Scientist: The target is a MIP18 family-like domain-containing protein, with this sequence: MSDEDLVYEVLKECYDPEIPLNVVDLGLIYEVKANTDSVDIKMSVTSPACPSGTVIAGDIQKKLTEAGFPTPKVQIVMEPAWSPQRISEAGRKALGI

The starting design is an antibody Fv: VH: QVQLQESGPGLVKPSETLSLTCTVSGFPLSYYIWHWVRQAPGKGLEWLGVIYPGGRTDYNTPFTSRLTISVDTSKNQFSLKLSSVTAADTAVYYCARQLGTLFDHWGQGTLVTVSS VL: EIVLTQSPDFQSVTPKEKVTITCRASQSVELNLHWYQQKPDQSPKLLIKHVILRNSGIPSRFSGSGSGTDFTLTINSLEAEDAATYYCQQNRELPVTFGQGTKLEIK

The predicted pose of the binder on its target:
Amino acid sequence: MSDEDLVYEVLKECYDPEIPLNVVDLGLIYEVKANTDSVDIKMSVTSPACPSGTVIAGDIQKKLTEAGFPTPKVQIVMEPAWSPQRISEAGRKALGI
Amino acid sequence: QVQLQESGPGLVKPSETLSLTCTVSGFPLSYYIWHWVRQAPGKGLEWLGVIYPGGRTDYNTPFTSRLTISVDTSKNQFSLKLSSVTAADTAVYYCARQLGTLFDHWGQGTLVTVSS
Amino acid sequence: EIVLTQSPDFQSVTPKEKVTITCRASQSVELNLHWYQQKPDQSPKLLIKHVILRNSGIPSRFSGSGSGTDFTLTINSLEAEDAATYYCQQNRELPVTFGQGTKLEIK
């Protein structure tokens, strides 16, 4: 199991404030790179007009720091755009879709 | 701060329905995934079921015919009903919040005794 | 259903000793293995999450290790307040299951 696998498990503790699902099952996490001095996370948001990205990034930074990872760096991207097709099977079951 | 508290009758007669409520404070109920777990006296933990934010449920196989978990978002409460109880259903009942795949918050537990 | 088997069921221990508790899963749970401490008449308390991560506020004498199917909880210098029952738990798949518990008592 890699450090990136453990990062993904911690990210499942972080939830979207608008859609009640963790950010991994929601399909918001596009990339994770565990480096010597940082953990780089590329993610998107469900809507470009939504301020949720800042809330999620703060929660990610807090939880990864508490777990002992080096400096979490969260980059919010709008491309490619998030879509509901990115929601995992487990996420669709939890949301009833 | 999330806090959970179970409430309900501590004594239930055989064949009747056990009914418990978990009151959640500190966070909207519809935001997370919530579980019921029980523990018979002197025994280990037994998972009963889960309710998801959308209102869907999954129940442990032995309980599928007797168990109902429901939610009342206006009161920020979720509930357990277990029908046709016997002495084997005597236990401490816990509600718990799922975070990721773990349970980070548990209620204090409430003992329910099934006896005539 | 994933069965979790703990060992030992019971252990009487002296303060300051190292204690090791094992949990074996009937199939891989990957990193979805968590440890709880339960003191008499109390609810379970999350101790170790994701095999190796201490929950906030948990003393450093507690550590977790393992992978896949074989997991270990270690208390590297037992204190009197550590007398409790310890449970492993998985939620890799439903139903959620717990180990049968390991009770630690102080000599």

How does it sit on the target?

Colleague: Structures and outcomes here are computed, not measured, with each effect coming from a comparison of predicted interfaces. Numbering runs sequentially along each chain.

VL lies against the target's acidic N-terminal helix, where VL L31, K49, H50, I52 and L53 meet target residues including L6, E9 and E13. VH Y31, Y32, P53 and L99 cover the following loop, around target Y15, P17 and P20. VH Y52, R56 and D58 reach the target's C-terminal end, around K93 and A94.

Scientist: The first candidate has Y to K at position 31 and Y to W at position 32 of VH. The tyrosines touch target P17 and Y15, respectively. What's the verdict?

Colleague: Unfavourable, with far weaker predicted binding. No reliable pose emerges, and the loss can't be assigned to either mutation alone.

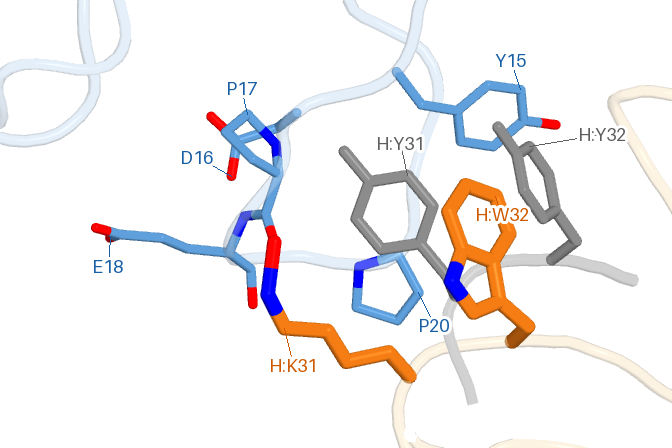
VH Y to K at position 31 and Y to W at position 32, with old side chains gray, new ones orange, and target Y15, D16, P17, E18 and P20 blue. The close-ups each come from a single predicted structure, whose polar contacts are dashed; some don't hold up in repeat predictions, and the text doesn't count them.

Scientist: Is Y to N at position 31 of VH, replacing that same ring against target P17, harmful or helpful?

Colleague: Very harmful, the prediction suggests, and the binder's placement becomes uncertain. Asparagine is short and polar, so it probably can't supply the nonpolar surface that suits this proline-containing loop.

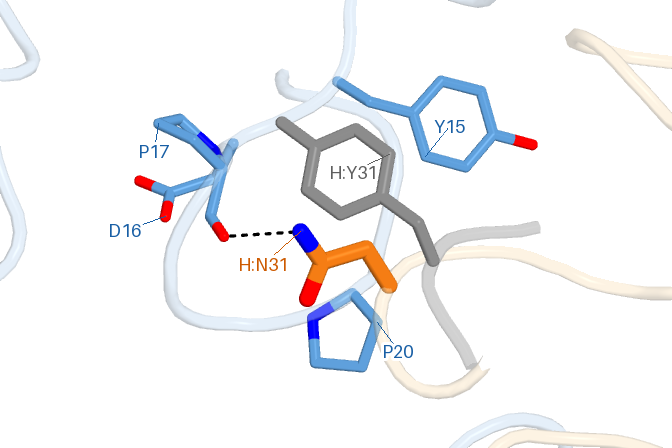
VH Y to N at position 31, beside target Y15, D16, P17 and P20.

Scientist: VL L31 nestles among target M1, D5, L6 and E9. Briefly, how does L to A at position 31 change binding?

Colleague: It sharply erodes predicted binding. There's no dependable pose to inspect, but alanine is presumably too short to fill the space leucine occupies against the helix.

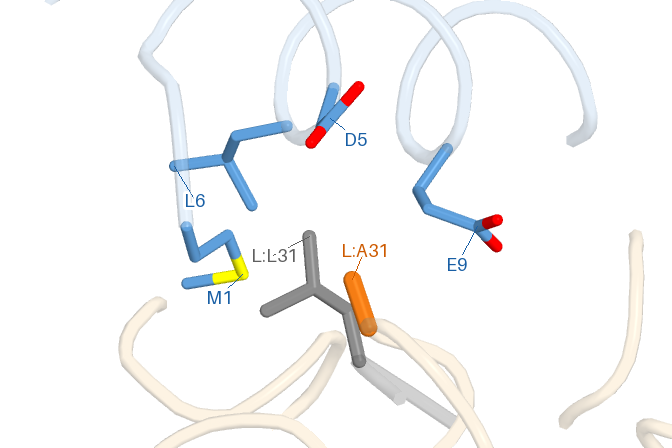
VL L to A at position 31, with target M1, D5, L6 and E9.

Scientist: VL H50 rests against target E9 and hydrogen-bonds to E13. Is H to V at position 50 expected to keep, gain or lose binding?

Colleague: It's expected to lose a great deal, and the new contacts can't be placed with confidence. Valine's side chain cannot hydrogen-bond, so it may leave the glutamate without a polar partner.

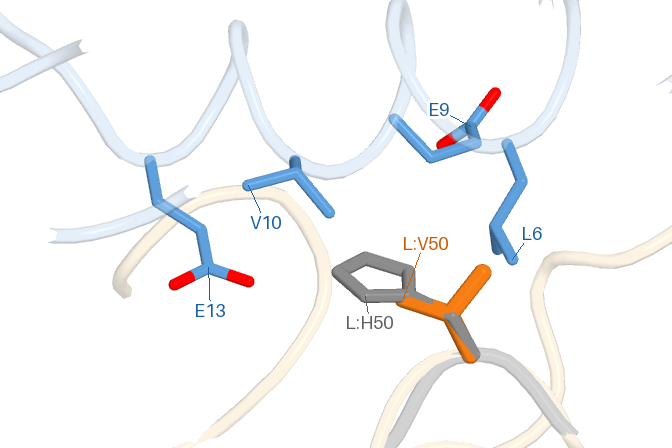
VL H to V at position 50, laid onto the baseline's pose, with target L6, E9, V10 and E13.

Scientist: VH R56 touches target K93 and G96 and hydrogen-bonds to the K93 backbone. Is R to L at position 56 an upgrade or a downgrade?

Colleague: A large predicted upgrade, and this candidate replaces the start as the baseline. Leucine keeps only the packing against target K93. A plausible reading is that removing a positive charge beside that lysine, while offering a nonpolar surface to its carbon chain, outweighs the lost hydrogen bond.

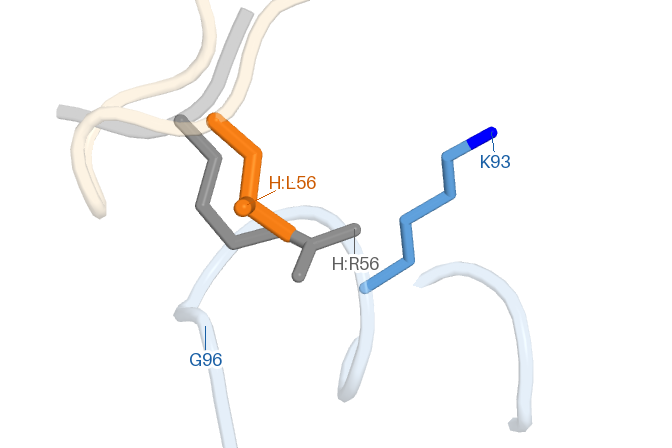
VH R to L at position 56, near target K93 and G96.

Scientist: In this baseline, VH Y31 contacts target P17 and P20 and hydrogen-bonds to the backbone of D16 and P17. Any binding benefit from Y to W at position 31?

Colleague: None. It's a predicted liability. Tryptophan retains only the target P17 contact, and VH P53 also loses touch with target P20. The bulkier ring may keep the neighbouring loops from settling together.

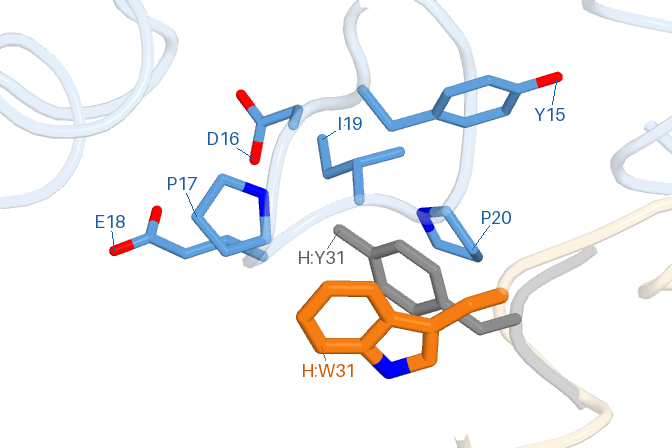
VH Y to W at position 31, along the target loop from Y15 to P20.

Scientist: VH P53 now sits against target P20 and A94, while VL L31 still meets target M1, D5, L6 and E9. What's the verdict on P to E at position 53 of VH with L to Y at position 31 of VL?

Colleague: Strongly unfavourable for predicted binding, with no trustworthy pose. Glutamate may put a charge into a nonpolar patch, or tyrosine may crowd the helix; this pair can't distinguish the two.

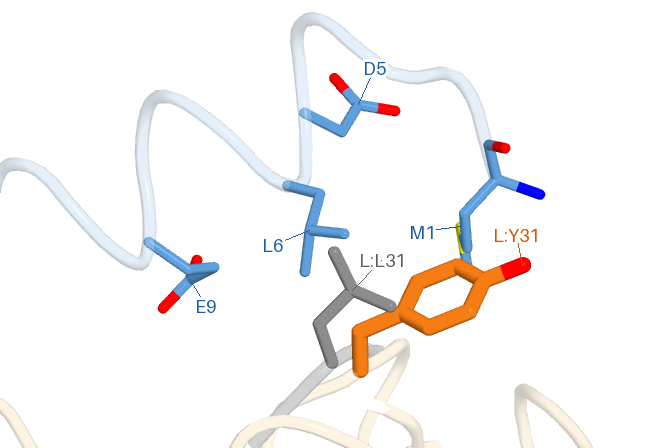
VL L to Y at position 31, superimposed on the baseline's pose, with target M1, D5, L6 and E9.

Scientist: Taking the proline by target P20 and A94 on its own, is P to W at position 53 of VH harmful or helpful?

Colleague: Very harmful, going by the prediction. Tryptophan still touches target P20 but trades A94 for L95. It is probably too large to sit where proline does.

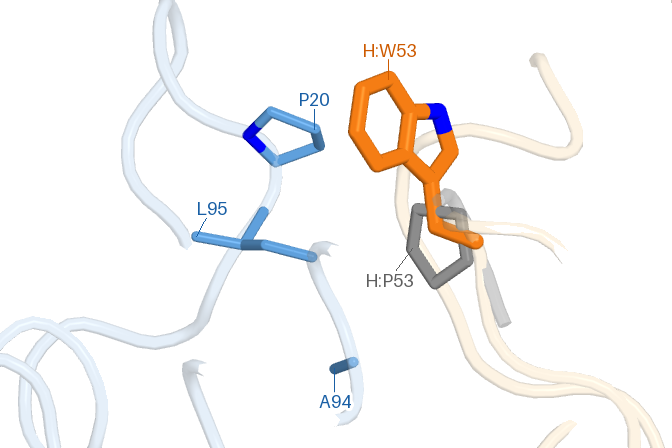
VH P to W at position 53, with target P20, A94 and L95.

Scientist: And how does P to I at position 53 of VH, at those same contacts, change binding?

Colleague: It leaves predicted binding about as is, so the baseline keeps proline. Isoleucine touches both target P20 and A94, and its backbone hydrogen-bonds to that of A94. A modestly sized nonpolar residue seems sufficient, with no evident gain from that bond.

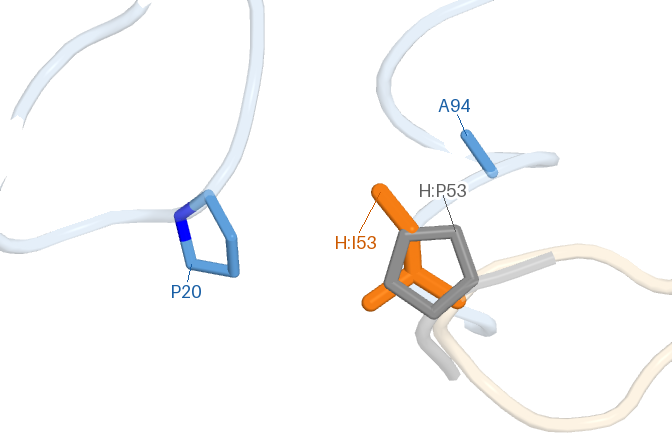
VH P to I at position 53, with target P20 and A94.

Scientist: VH L99 lies against target E13 and Y15, and VL K49 forms a salt bridge with that same E13. Would L to K at position 99 of VH plus K to N at position 49 of VL keep, gain or lose binding?

Colleague: The prediction is a heavy loss, with no clear binding arrangement. The pair removes both a nonpolar contact and the charge behind an existing salt bridge, and either could be responsible.

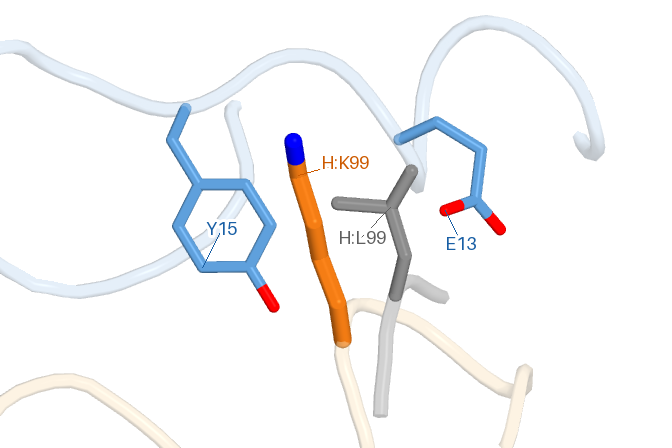
VH L to K at position 99, near target E13 and Y15.

Scientist: Back to VH Y31, with its hydrogen bonds to the target backbone and its contacts with P17 and P20. Is Y to M at position 31 an upgrade or a downgrade?

Colleague: A predicted upgrade, and it joins VH L56 in the baseline. Methionine gives up the hydrogen bonds and lies against target E18 and P20. A flexible nonpolar chain may follow this loop better than a rigid ring, while providing the surface asparagine lacks.

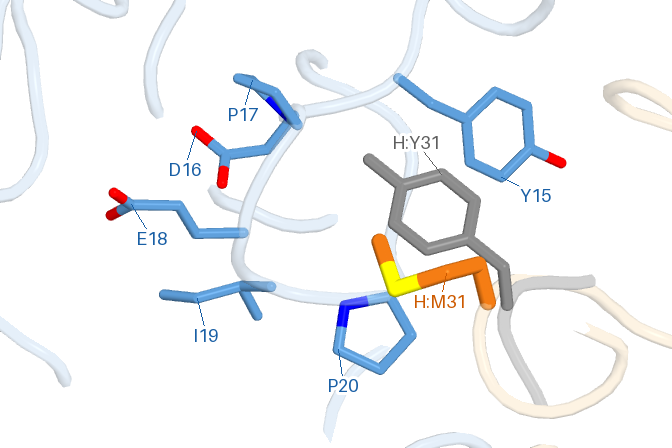
VH Y to M at position 31, alongside target Y15 through P20.

Scientist: VH Y32 touches target Y15, and VL I52 touches target L6. Any benefit from Y to F at position 32 of VH together with I to R at position 52 of VL?

Colleague: Yes, a predicted benefit, and both enter the baseline. Phenylalanine keeps the contact with target Y15. Arginine stays against target L6 and adds a salt bridge to D3. That charge pairing is a plausible explanation, but neither mutation appears alone, so the credit belongs to the pair.

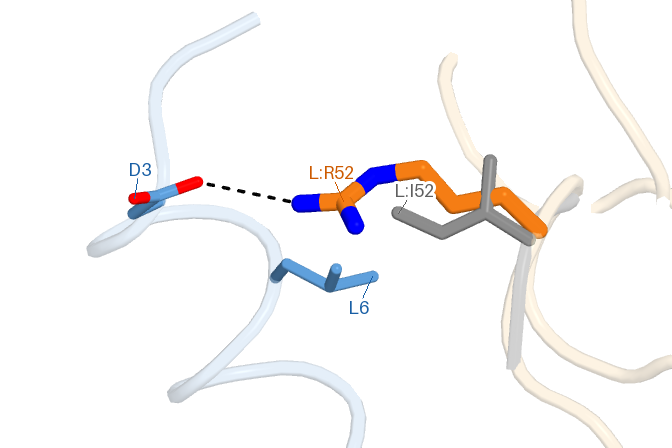
VL I to R at position 52, with target D3 and L6.

Scientist: VL K49 leans on target E13 and pairs with its charge. What's the verdict on K to R at position 49?

Colleague: Neutral. Predicted binding is essentially unchanged, and lysine stays. Arginine makes the same contact and salt bridge, suggesting that either positive side chain serves at this framework position.

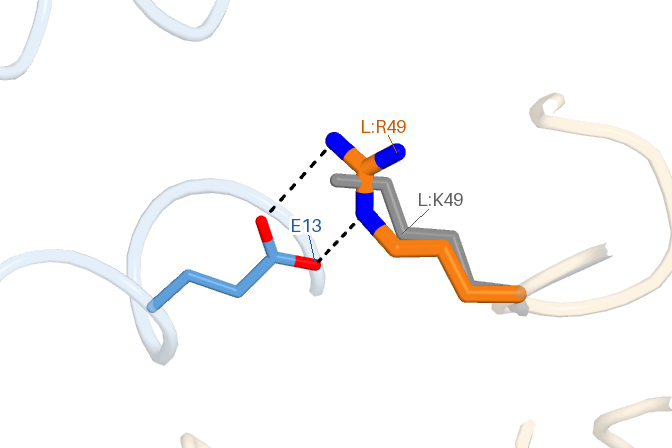
VL K to R at position 49, beside target E13.

Scientist: VH Y52 rests on target K93 and A94, and VH L99 on target E13 and Y15. Is Y to F at position 52 with L to H at position 99 harmful or helpful?

Colleague: Very harmful, as modelled. Both new residues keep those partners, and histidine even hydrogen-bonds to the target E13 backbone. Elsewhere, though, VL H50 loses its hydrogen bond to target E13, and VH M31 loses contact with target E18. The cost may lie in those disturbed neighbours, though neither mutation can be singled out.

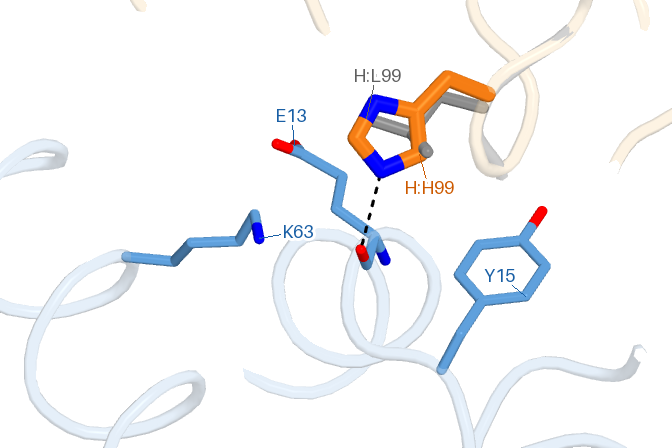
VH L to H at position 99, with target E13, Y15 and K63.

Scientist: The backbone of VH G100 hydrogen-bonds to target Y15. What does G to K at position 100 do to binding?

Colleague: It severely erodes predicted binding and leaves the pose unresolved. There may be no room for a long side chain, or the loop may need a backbone shape that glycine adopts more easily.

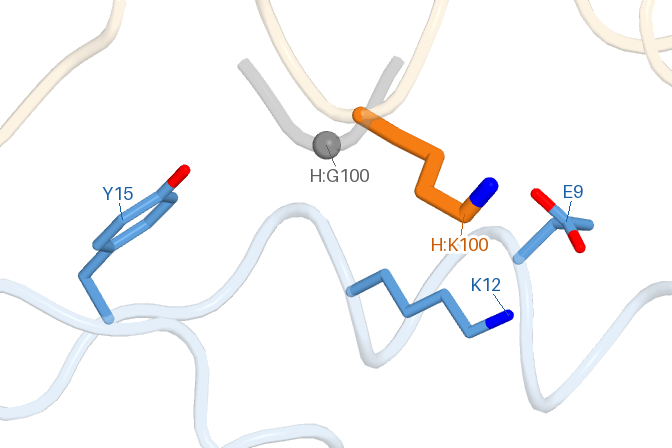
VH G to K at position 100, near target E9, K12 and Y15.

Scientist: VL H50 still touches target E9 and hydrogen-bonds to E13 in the baseline. Should I expect H to R at position 50 to keep, gain or lose binding?

Colleague: Expect a large loss. Without a credible pose, contacts can't explain it. Since valine also fares badly, histidine's compact shape and hydrogen bonding may both matter, and a positive charge near glutamates is apparently not enough.

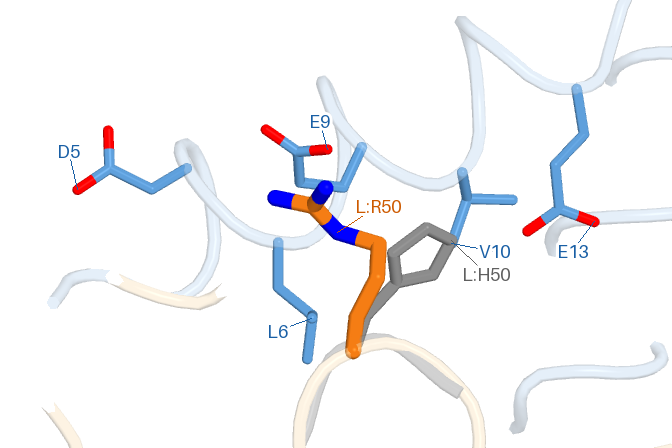
VL H to R at position 50, placed on the baseline's pose, with target D5, L6, E9, V10 and E13.

Scientist: Which candidate ranks best overall?

Colleague: The one carrying VH M31, F32 and L56 with VL R52. Its predicted binding is far better than the start's, and its interface is modelled with confidence.

Its sequence is: VH: QVQLQESGPGLVKPSETLSLTCTVSGFPLSMFIWHWVRQAPGKGLEWLGVIYPGGLTDYNTPFTSRLTISVDTSKNQFSLKLSSVTAADTAVYYCARQLGTLFDHWGQGTLVTVSS VL: EIVLTQSPDFQSVTPKEKVTITCRASQSVELNLHWYQQKPDQSPKLLIKHVRLRNSGIPSRFSGSGSGTDFTLTINSLEAEDAATYYCQQNRELPVTFGQGTKLEIK

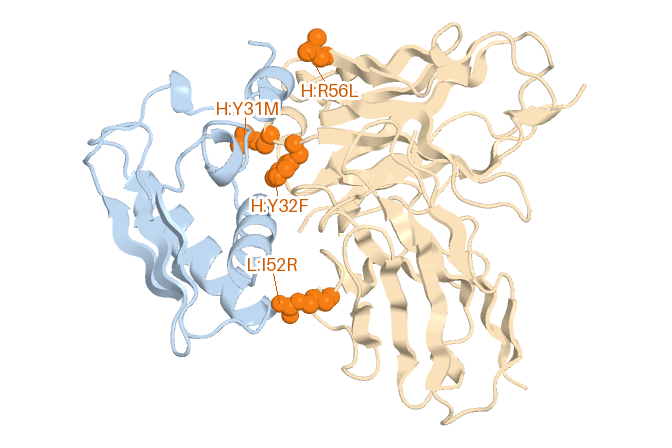
The whole final complex, with the target pale blue, the binder pale orange and side chains that differ from the start as orange spheres.

Scientist: So what does this target want from a binder?

Colleague: Along the target's acidic helix, the predictions favour leucine at VL 31, histidine at VL 50, and lysine or arginine at VL 49 to pair with target E13. Arginine at VL 52, reaching target D3, is favoured in combination with phenylalanine at VH 32.

At the target loop, they favour flexible, nonpolar methionine at VH 31, with an aromatic ring at VH 32, leucine at VH 99 and glycine at VH 100 around target Y15. Proline or isoleucine at VH 53 spans target P20 and A94. Beside target K93, leucine at VH 56 is preferred to arginine, while VH D58, unchanged throughout, supplies a salt bridge.

They argue against tryptophan at VH 31 or 53, asparagine at VH 31, alanine at VL 31, and valine or arginine at VL 50. They also disfavour lysine at VH 100: even near an acidic surface, a positive charge seems useful only where its side chain fits.